# Designing a minibinder against an REase AHJR-like domain

The target is an REase AHJR-like domain-containing protein from a Syntrophomonadaceae bacterium.

Target sequence: MTGFVYYTILCRMIKKYQSQGYEIVTGKHPDYPDDIDHLLHSYRPDLVAHRNGSYLICDVETVETIDMNETIKHWELISNSKYSLDVALPINCYEHARSVAQKHQIQVLNWWKVLI

Starting minibinder: RKFNASEEEKEAAEKLVEVYMKAKEEGYDDREIAIIVFKELIKLYEQEENEVVREALKKEIKSYAEYLLSQ

Backbone model:
Amino acid sequence: MTGFVYYTILCRMIKKYQSQGYEIVTGKHPDYPDDIDHLLHSYRPDLVAHRNGSYLICDVETVETIDMNETIKHWELISNSKYSLDVALPINCYEHARSVAQKHQIQVLNWWKVLI
Amino acid sequence: RKFNASEEEKEAAEKLVEVYMKAKEEGYDDREIAIIVFKELIKLYEQEENEVVREALKKEIKSYAEYLLSQ
């Protein structure tokens, strides 16, 4: 399940950002480059979009990843950076993910809730 | 750390996203789009032989059915 759900959300977000005028800088998708500049050093984001000098980092989560310590560390890393954090996930796990972000004082710019 | 999608999972996902995006571009509302995607999920499931992909499609069919019935 997780690979299919993850990739479906990733593809949906690529199309969403492109429709908003963003360029996809890097992503875990074969049509887009790897994270060649290591924007967050040791962490490769799921998706990075750029428009007018501003970078937006979107992490794609599934029901399996929200409670992982690595997920929280990555959200903290992005939210403490100069970049904005978006989170995309299945709609049925949004309330839980929002609670986790609040508990750890992580600022999420946009929550993208996807029907899966 | 995160599960990687197999090539078969990627192919199925891309087909669904294409159907979703086409329906959205044609101006269908959220319920109409969900019906369109639900029909595509059933079609893909009936044709799919890979057990991992079939299980993922079955779960999504159930999710869409629950959504549509709750509307």

All structures and binding effects described here are computed predictions, not measurements.

## Step 1: S63F

S63F leaves predicted affinity about the same. Ser63, in the binder's third helix, has no consistent target contact, while phenylalanine reaches the target's Ile91, Asn92 and Leu115. There seems to be room for a ring, but filling it brings no net gain. The starting design remains the reference, the best design so far.

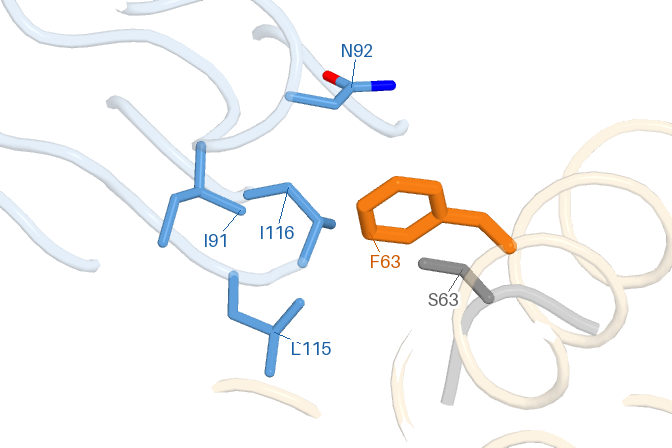
S63F beside target Ile91, Asn92, Leu115 and Ile116, with the old side chain gray, the new one orange and target residues blue. Throughout, dashed lines are the polar contacts of just the one model drawn; a bond that most other predictions lack is treated as absent in the text.

## Step 2: A13R

A13R makes a far poorer predicted binder. Ala13, in the first helix, nestles against the target's Phe4, Tyr7 and Thr8. With arginine, no reliable binding pose emerges, probably because a long, charged side chain cannot fit where a methyl group sits. Alanine stays.

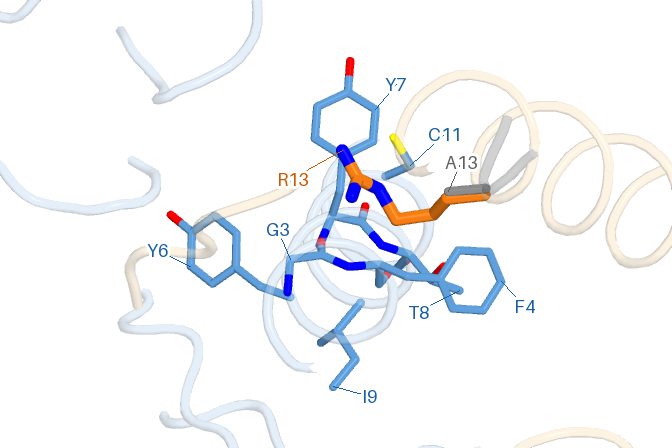
A13R laid onto the earlier pose, near target Phe4, Tyr7, Thr8 and Cys11.

## Step 3: A5P

Predicted affinity rises with A5P. In the binder's N-terminal loop, Ala5 touches target Gly3. Proline keeps that contact and adds target Tyr7, although binder Val17 loses touch with target Arg12. Proline packs well against aromatic rings and restricts the backbone, and either property could help here. This design becomes the reference.

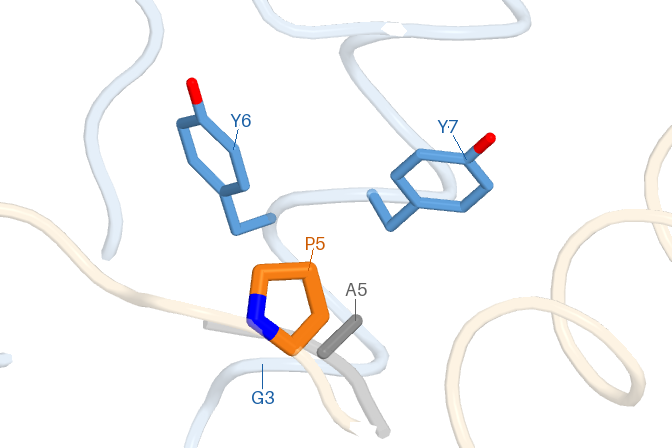
A5P with target Gly3, Tyr6 and Tyr7.

## Step 4: A13L

The calculation strongly disfavors A13L, and it is dropped. Alanine's fit against target Phe4, Tyr7 and Thr8 gives way to an uncertain pose. Leucine is uncharged and hydrophobic, so its sharing arginine's fate points to size as the problem.

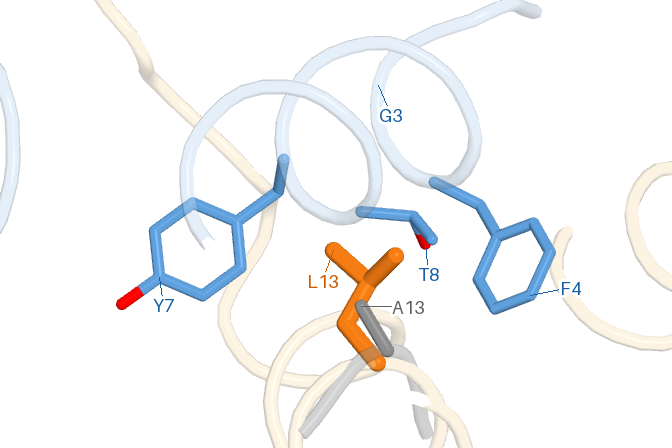
A13L laid onto the earlier pose, with target Gly3, Phe4, Tyr7 and Thr8.

## Step 5: S63R

S63R is predicted to diminish binding. Serine only grazes target Asn92, and arginine merely brushes Pro90, Asn92, Leu115 and Ile116. Binder Val17 regains target Arg12. Since bulky phenylalanine is tolerated at position 63, the likelier cost is an unpartnered charge beside a largely nonpolar patch. Serine is retained.

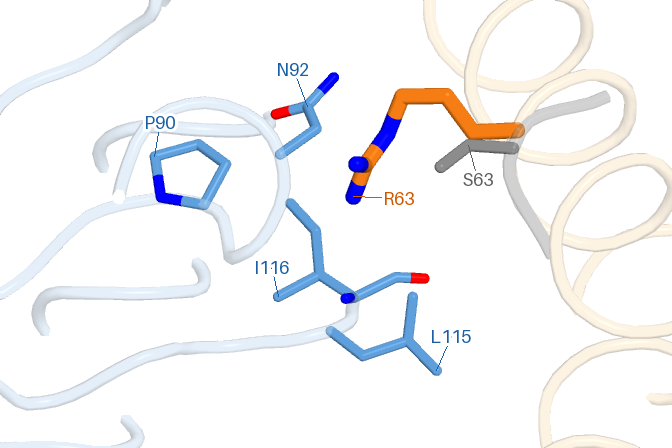
S63R near target Pro90, Asn92, Leu115 and Ile116.

## Step 6: M21D

With M21D, predicted affinity falls. Met21, in the first helix, lies against target Lys15. Aspartate keeps the contact and adds a salt bridge, while binder Val17 picks up target Arg12 and Lys15. The ion pair may not repay the cost of stripping water from the charges, whereas methionine suits lysine's hydrocarbon stem. The reference is unchanged.

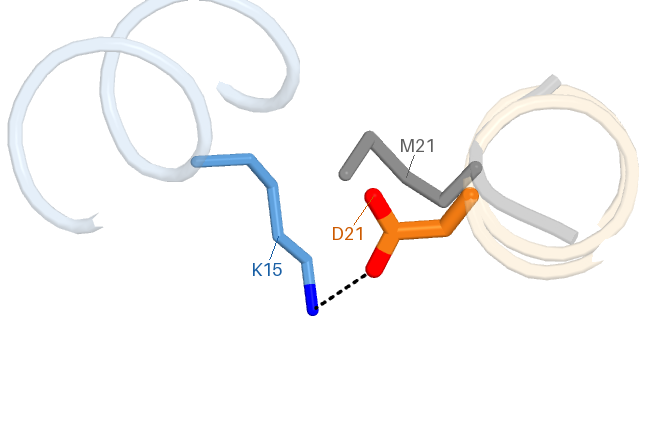
M21D beside target Lys15.

## Step 7: A12V

A12V is predicted to be harmful and is set aside. Alanine and valine both contact target Phe4 from the first helix, and binder Val17 gains target Arg12 and Lys15. The contacts alone do not explain the loss. Valine may crowd the ring, and its branching close to the backbone suits a helix less well.

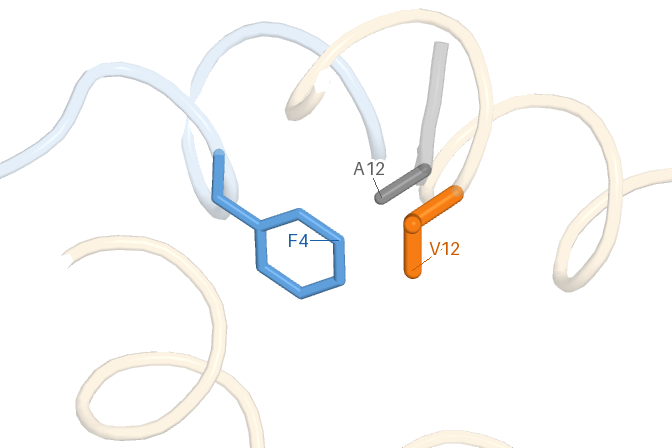
A12V against target Phe4.

## Step 8: L57Y

The calculation finds L57Y harmless, though no improvement. Leucine and tyrosine both meet target Phe4 from the third helix, and binder Ser63 gains a hydrogen bond to the backbone of target Ile116. This side of Phe4 apparently tolerates a larger side chain. The reference keeps leucine.

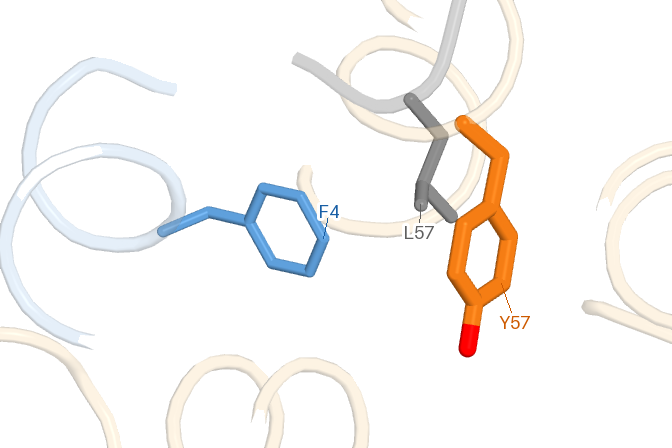
L57Y against target Phe4.

## Step 9: F3H

F3H gives a better predicted binder. In the N-terminal loop, Phe3 contacts the target's Thr2, Tyr6, Thr62 and Thr65. Histidine keeps only Tyr6 and Thr65, while binder Pro5 now reaches target Tyr6 too. A smaller, more polar ring may suit these hydroxyl-bearing neighbors and let the loop settle. The substitution joins A5P in the reference.

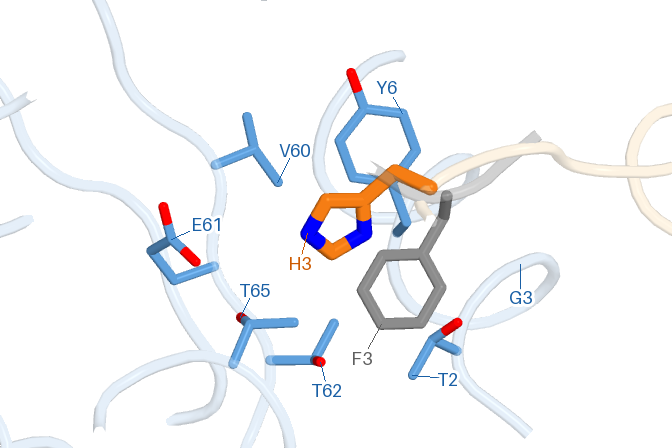
F3H among target Thr2, Tyr6, Thr62 and Thr65.

## Step 10: L16K

Predicted affinity falls sharply with L16K. Leu16, in the first helix, rests on target Phe4, and lysine touches both Phe4 and Thr8. Elsewhere, binder Arg1 gains a hydrogen bond to target Tyr43, binder Val17 reaches target Lys15, and binder Glu60 loses target Val5. Placing a charge in the hydrophobic packing around Phe4 probably outweighs any added contact. Leucine stays.

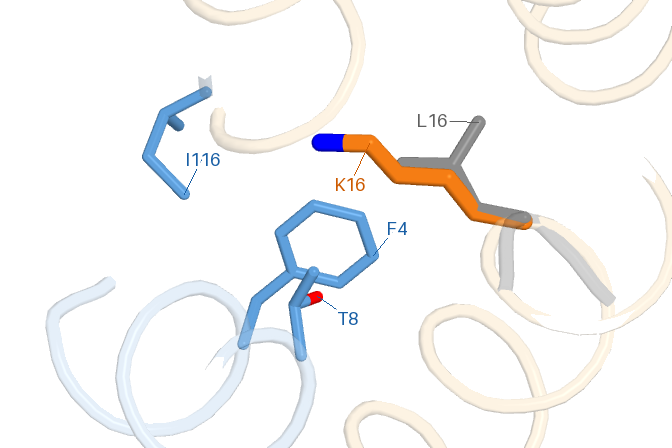
L16K with target Phe4, Thr8 and Ile116.

## Step 11: K10P

K10P is predicted to be very harmful and is not kept. Lys10 lies against target Tyr7, and the proline variant has no dependable pose. Unlike position 5, position 10 is within a helix, where proline's missing amide hydrogen can disrupt the backbone. It also removes the long side chain that meets the tyrosine.

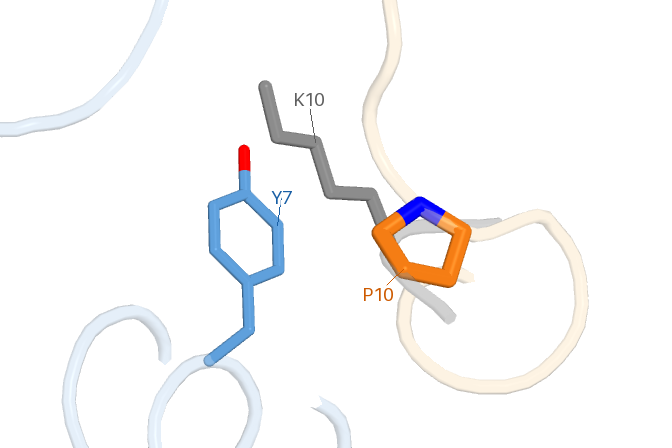
K10P laid onto the earlier pose, beside target Tyr7.

## Step 12: L16F and M21I

Together, L16F and M21I make a much poorer predicted binder. Phenylalanine extends leucine's contact with target Phe4 to Thr8 and Ile116, while isoleucine, like methionine, touches target Lys15. Binder His3 gains a hydrogen bond to the backbone of target Val60. Crowding near Phe4 is plausible, but neither substitution is tested alone, so the loss cannot be assigned. Both are discarded.

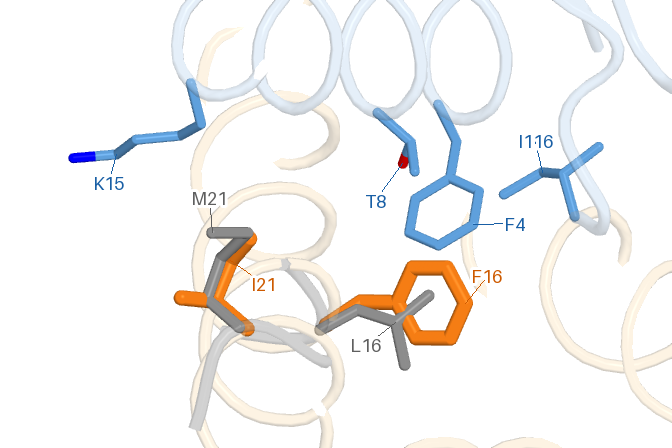
L16F and M21I with target Phe4, Thr8, Lys15 and Ile116.

## Step 13: K10W

K10W is predicted to diminish binding greatly. Lysine's contact with target Tyr7 is again replaced by an unresolved pose. Tryptophan is compatible with a helix, so backbone disruption is unlikely to explain both results here. The site may need a slender, flexible or positive side chain against the ring. Lysine remains.

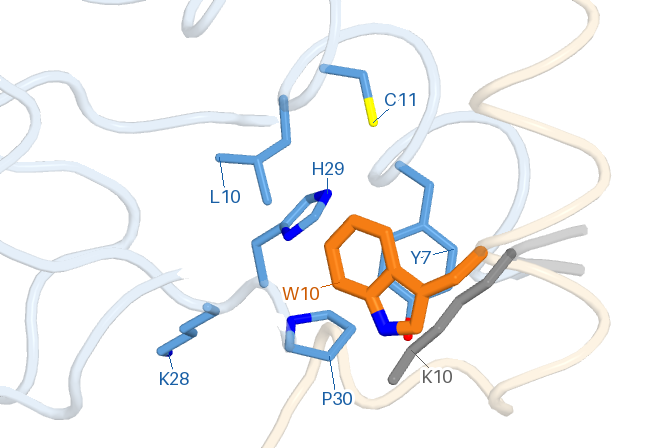
K10W near target Tyr7, Leu10, Cys11 and His29.

## Step 14: R1S

R1S is predicted to boost binding. At the binder's N-terminus, Arg1 forms salt bridges with target Asp46, Asp59 and Glu61, and its backbone hydrogen-bonds to Glu70. Serine gives these up. Its backbone bonds to target Lys28, Asp46 and Val60, its hydroxyl bonds to the Val60 backbone, and it packs against Glu61 and Thr65.

Binder His3 also gains target Thr62, and binder Leu16 gains target Ile116. A small residue seems to let the terminus tuck in closely enough to outweigh the lost ion pairs. This is the new reference.

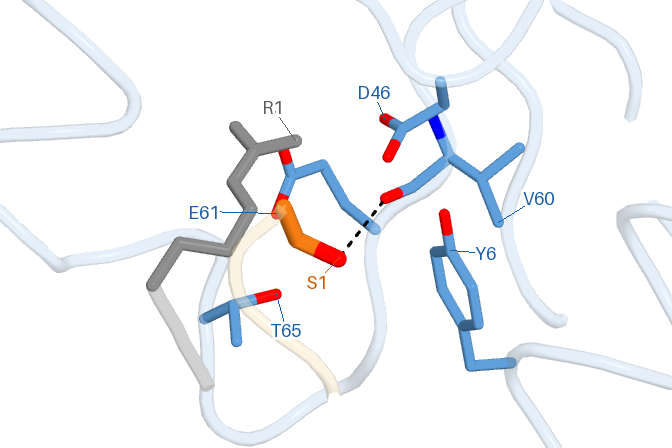
R1S with the old binder laid onto the new pose, among target Tyr6, Asp46, Val60, Glu61 and Thr65.

## Step 15: E9N

E9N is strongly disfavored by the calculation. Glu9, in the first helix, packs against target Gly3 and Phe4 and hydrogen-bonds to the Gly3 backbone. Asparagine yields no trustworthy pose. Glutamate's reach and charge probably suit the exposed amides at the start of the target's helix, and asparagine is both shorter and neutral. Glutamate is kept.

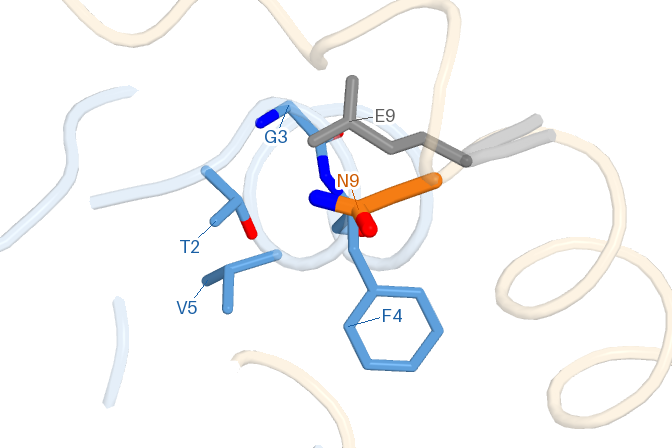
E9N laid onto the earlier pose, with target Thr2, Gly3, Phe4 and Val5.

## Step 16: A13T

With A13T, predicted affinity drops steeply. Where alanine fits against target Phe4, Tyr7 and Thr8, even threonine leaves the pose in doubt. Charged, hydrophobic and modestly sized polar replacements all fare alike, suggesting room for little beyond a methyl group. The reference stands.

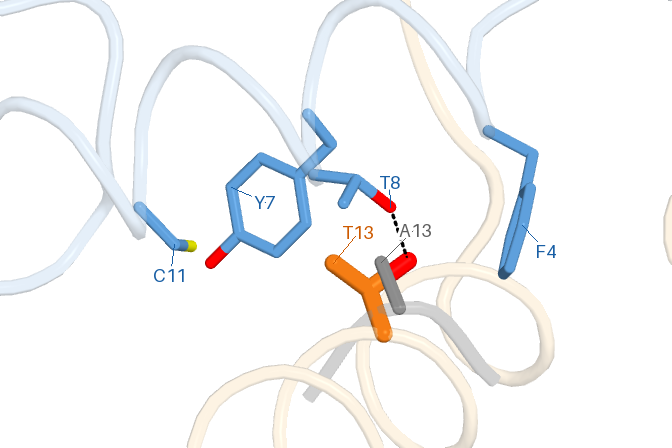
A13T with target Phe4, Tyr7, Thr8 and Cys11.

## Step 17: M21L and L57I

The pair M21L and L57I is predicted to be helpful. Each position keeps its partner, target Lys15 for residue 21 and target Phe4 for residue 57. Along the third helix, Ser63 gains a hydrogen bond to target Asn92, and Tyr67 reaches target Ile91. These conservative changes may seat the helices better, though neither can be credited alone. Both enter the reference.

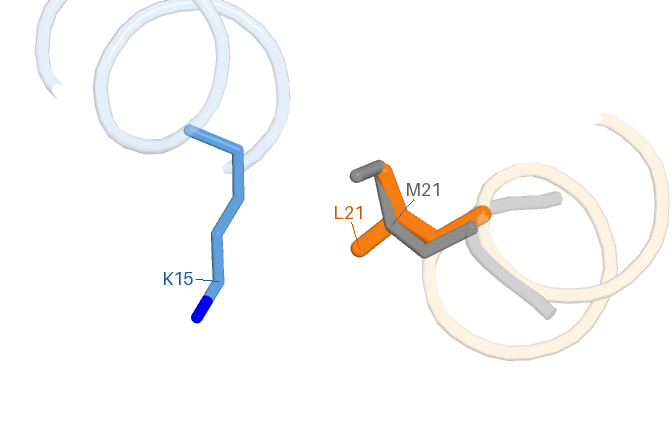
M21L beside target Lys15.

## Step 18: A12G

A12G produces a far poorer predicted binder and is dropped. Alanine packs against target Phe4, whereas glycine scarcely reaches it. Binder Leu16 loses target Ile116 and binder Tyr67 loses Ile91, although binder Lys2 gains target Glu70 and binder Tyr64 hydrogen-bonds to the backbone of Leu115 and Ile116. Glycine probably leaves a gap and loosens the helix. With valine also disfavored, alanine appears to offer the best balance of size and helix stability.

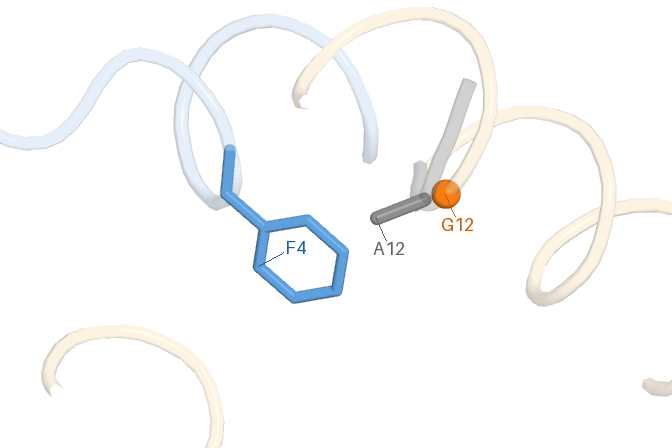
A12G beside target Phe4.

## The final design

The best design is the reference from step 17, carrying R1S, F3H, A5P, M21L and L57I. It is a far better predicted binder than the starting design, and its interface is modelled with confidence.

Final minibinder: SKHNPSEEEKEAAEKLVEVYLKAKEEGYDDREIAIIVFKELIKLYEQEENEVVREAIKKEIKSYAEYLLSQ

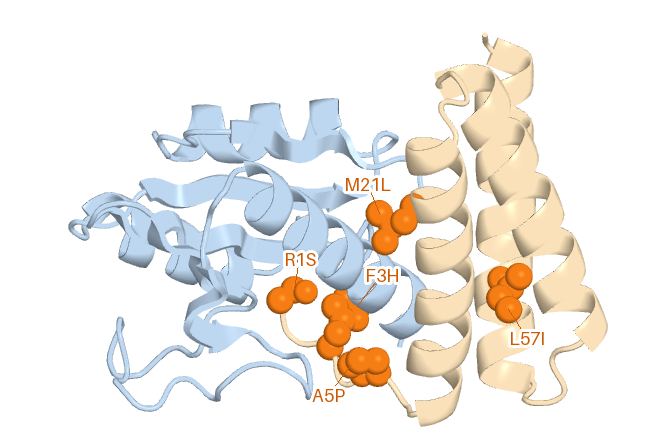
The final complex, with the target pale blue, the binder pale orange and the side chains that differ from the start as orange spheres.

## What this target wants from a binder

The predictions favor a close fit around the target's N-terminal helix, especially Phe4, which is surrounded by binder Glu9, Ala12, Ala13, Leu41, Ala56, Ile57 and Glu60. They favor alanine at 12 and 13, glutamate at 9 to bond with the target's Gly3 backbone, and lysine at 10 against target Tyr7. Position 16 does best with leucine, which finally rests on target Ile116, while position 57 accepts varied hydrophobic side chains. Farther along, binder Val17 and Tyr20 cover target Thr8, Cys11 and Arg12, and a nonpolar residue at 21 is preferred to aspartate beside target Lys15.

In the binder's N-terminal loop, the calculation favors a small hydrogen-bonding serine at 1, a polar histidine ring at 3, and proline at 5 against the target's tyrosines. In the third helix, Ser63 bonds to target Asn92, while Tyr64 and Tyr67 cover the hydrophobic patch formed by target Ile91, Leu115 and Ile116.

The predictions argue against enlarging position 13, resizing 12, placing proline or tryptophan at 10, swapping Glu9 for asparagine, and adding positive charge at 16 or 63. Extra contacts or a new salt bridge do not by themselves raise predicted affinity, which here seems to depend more on each side chain fitting its space.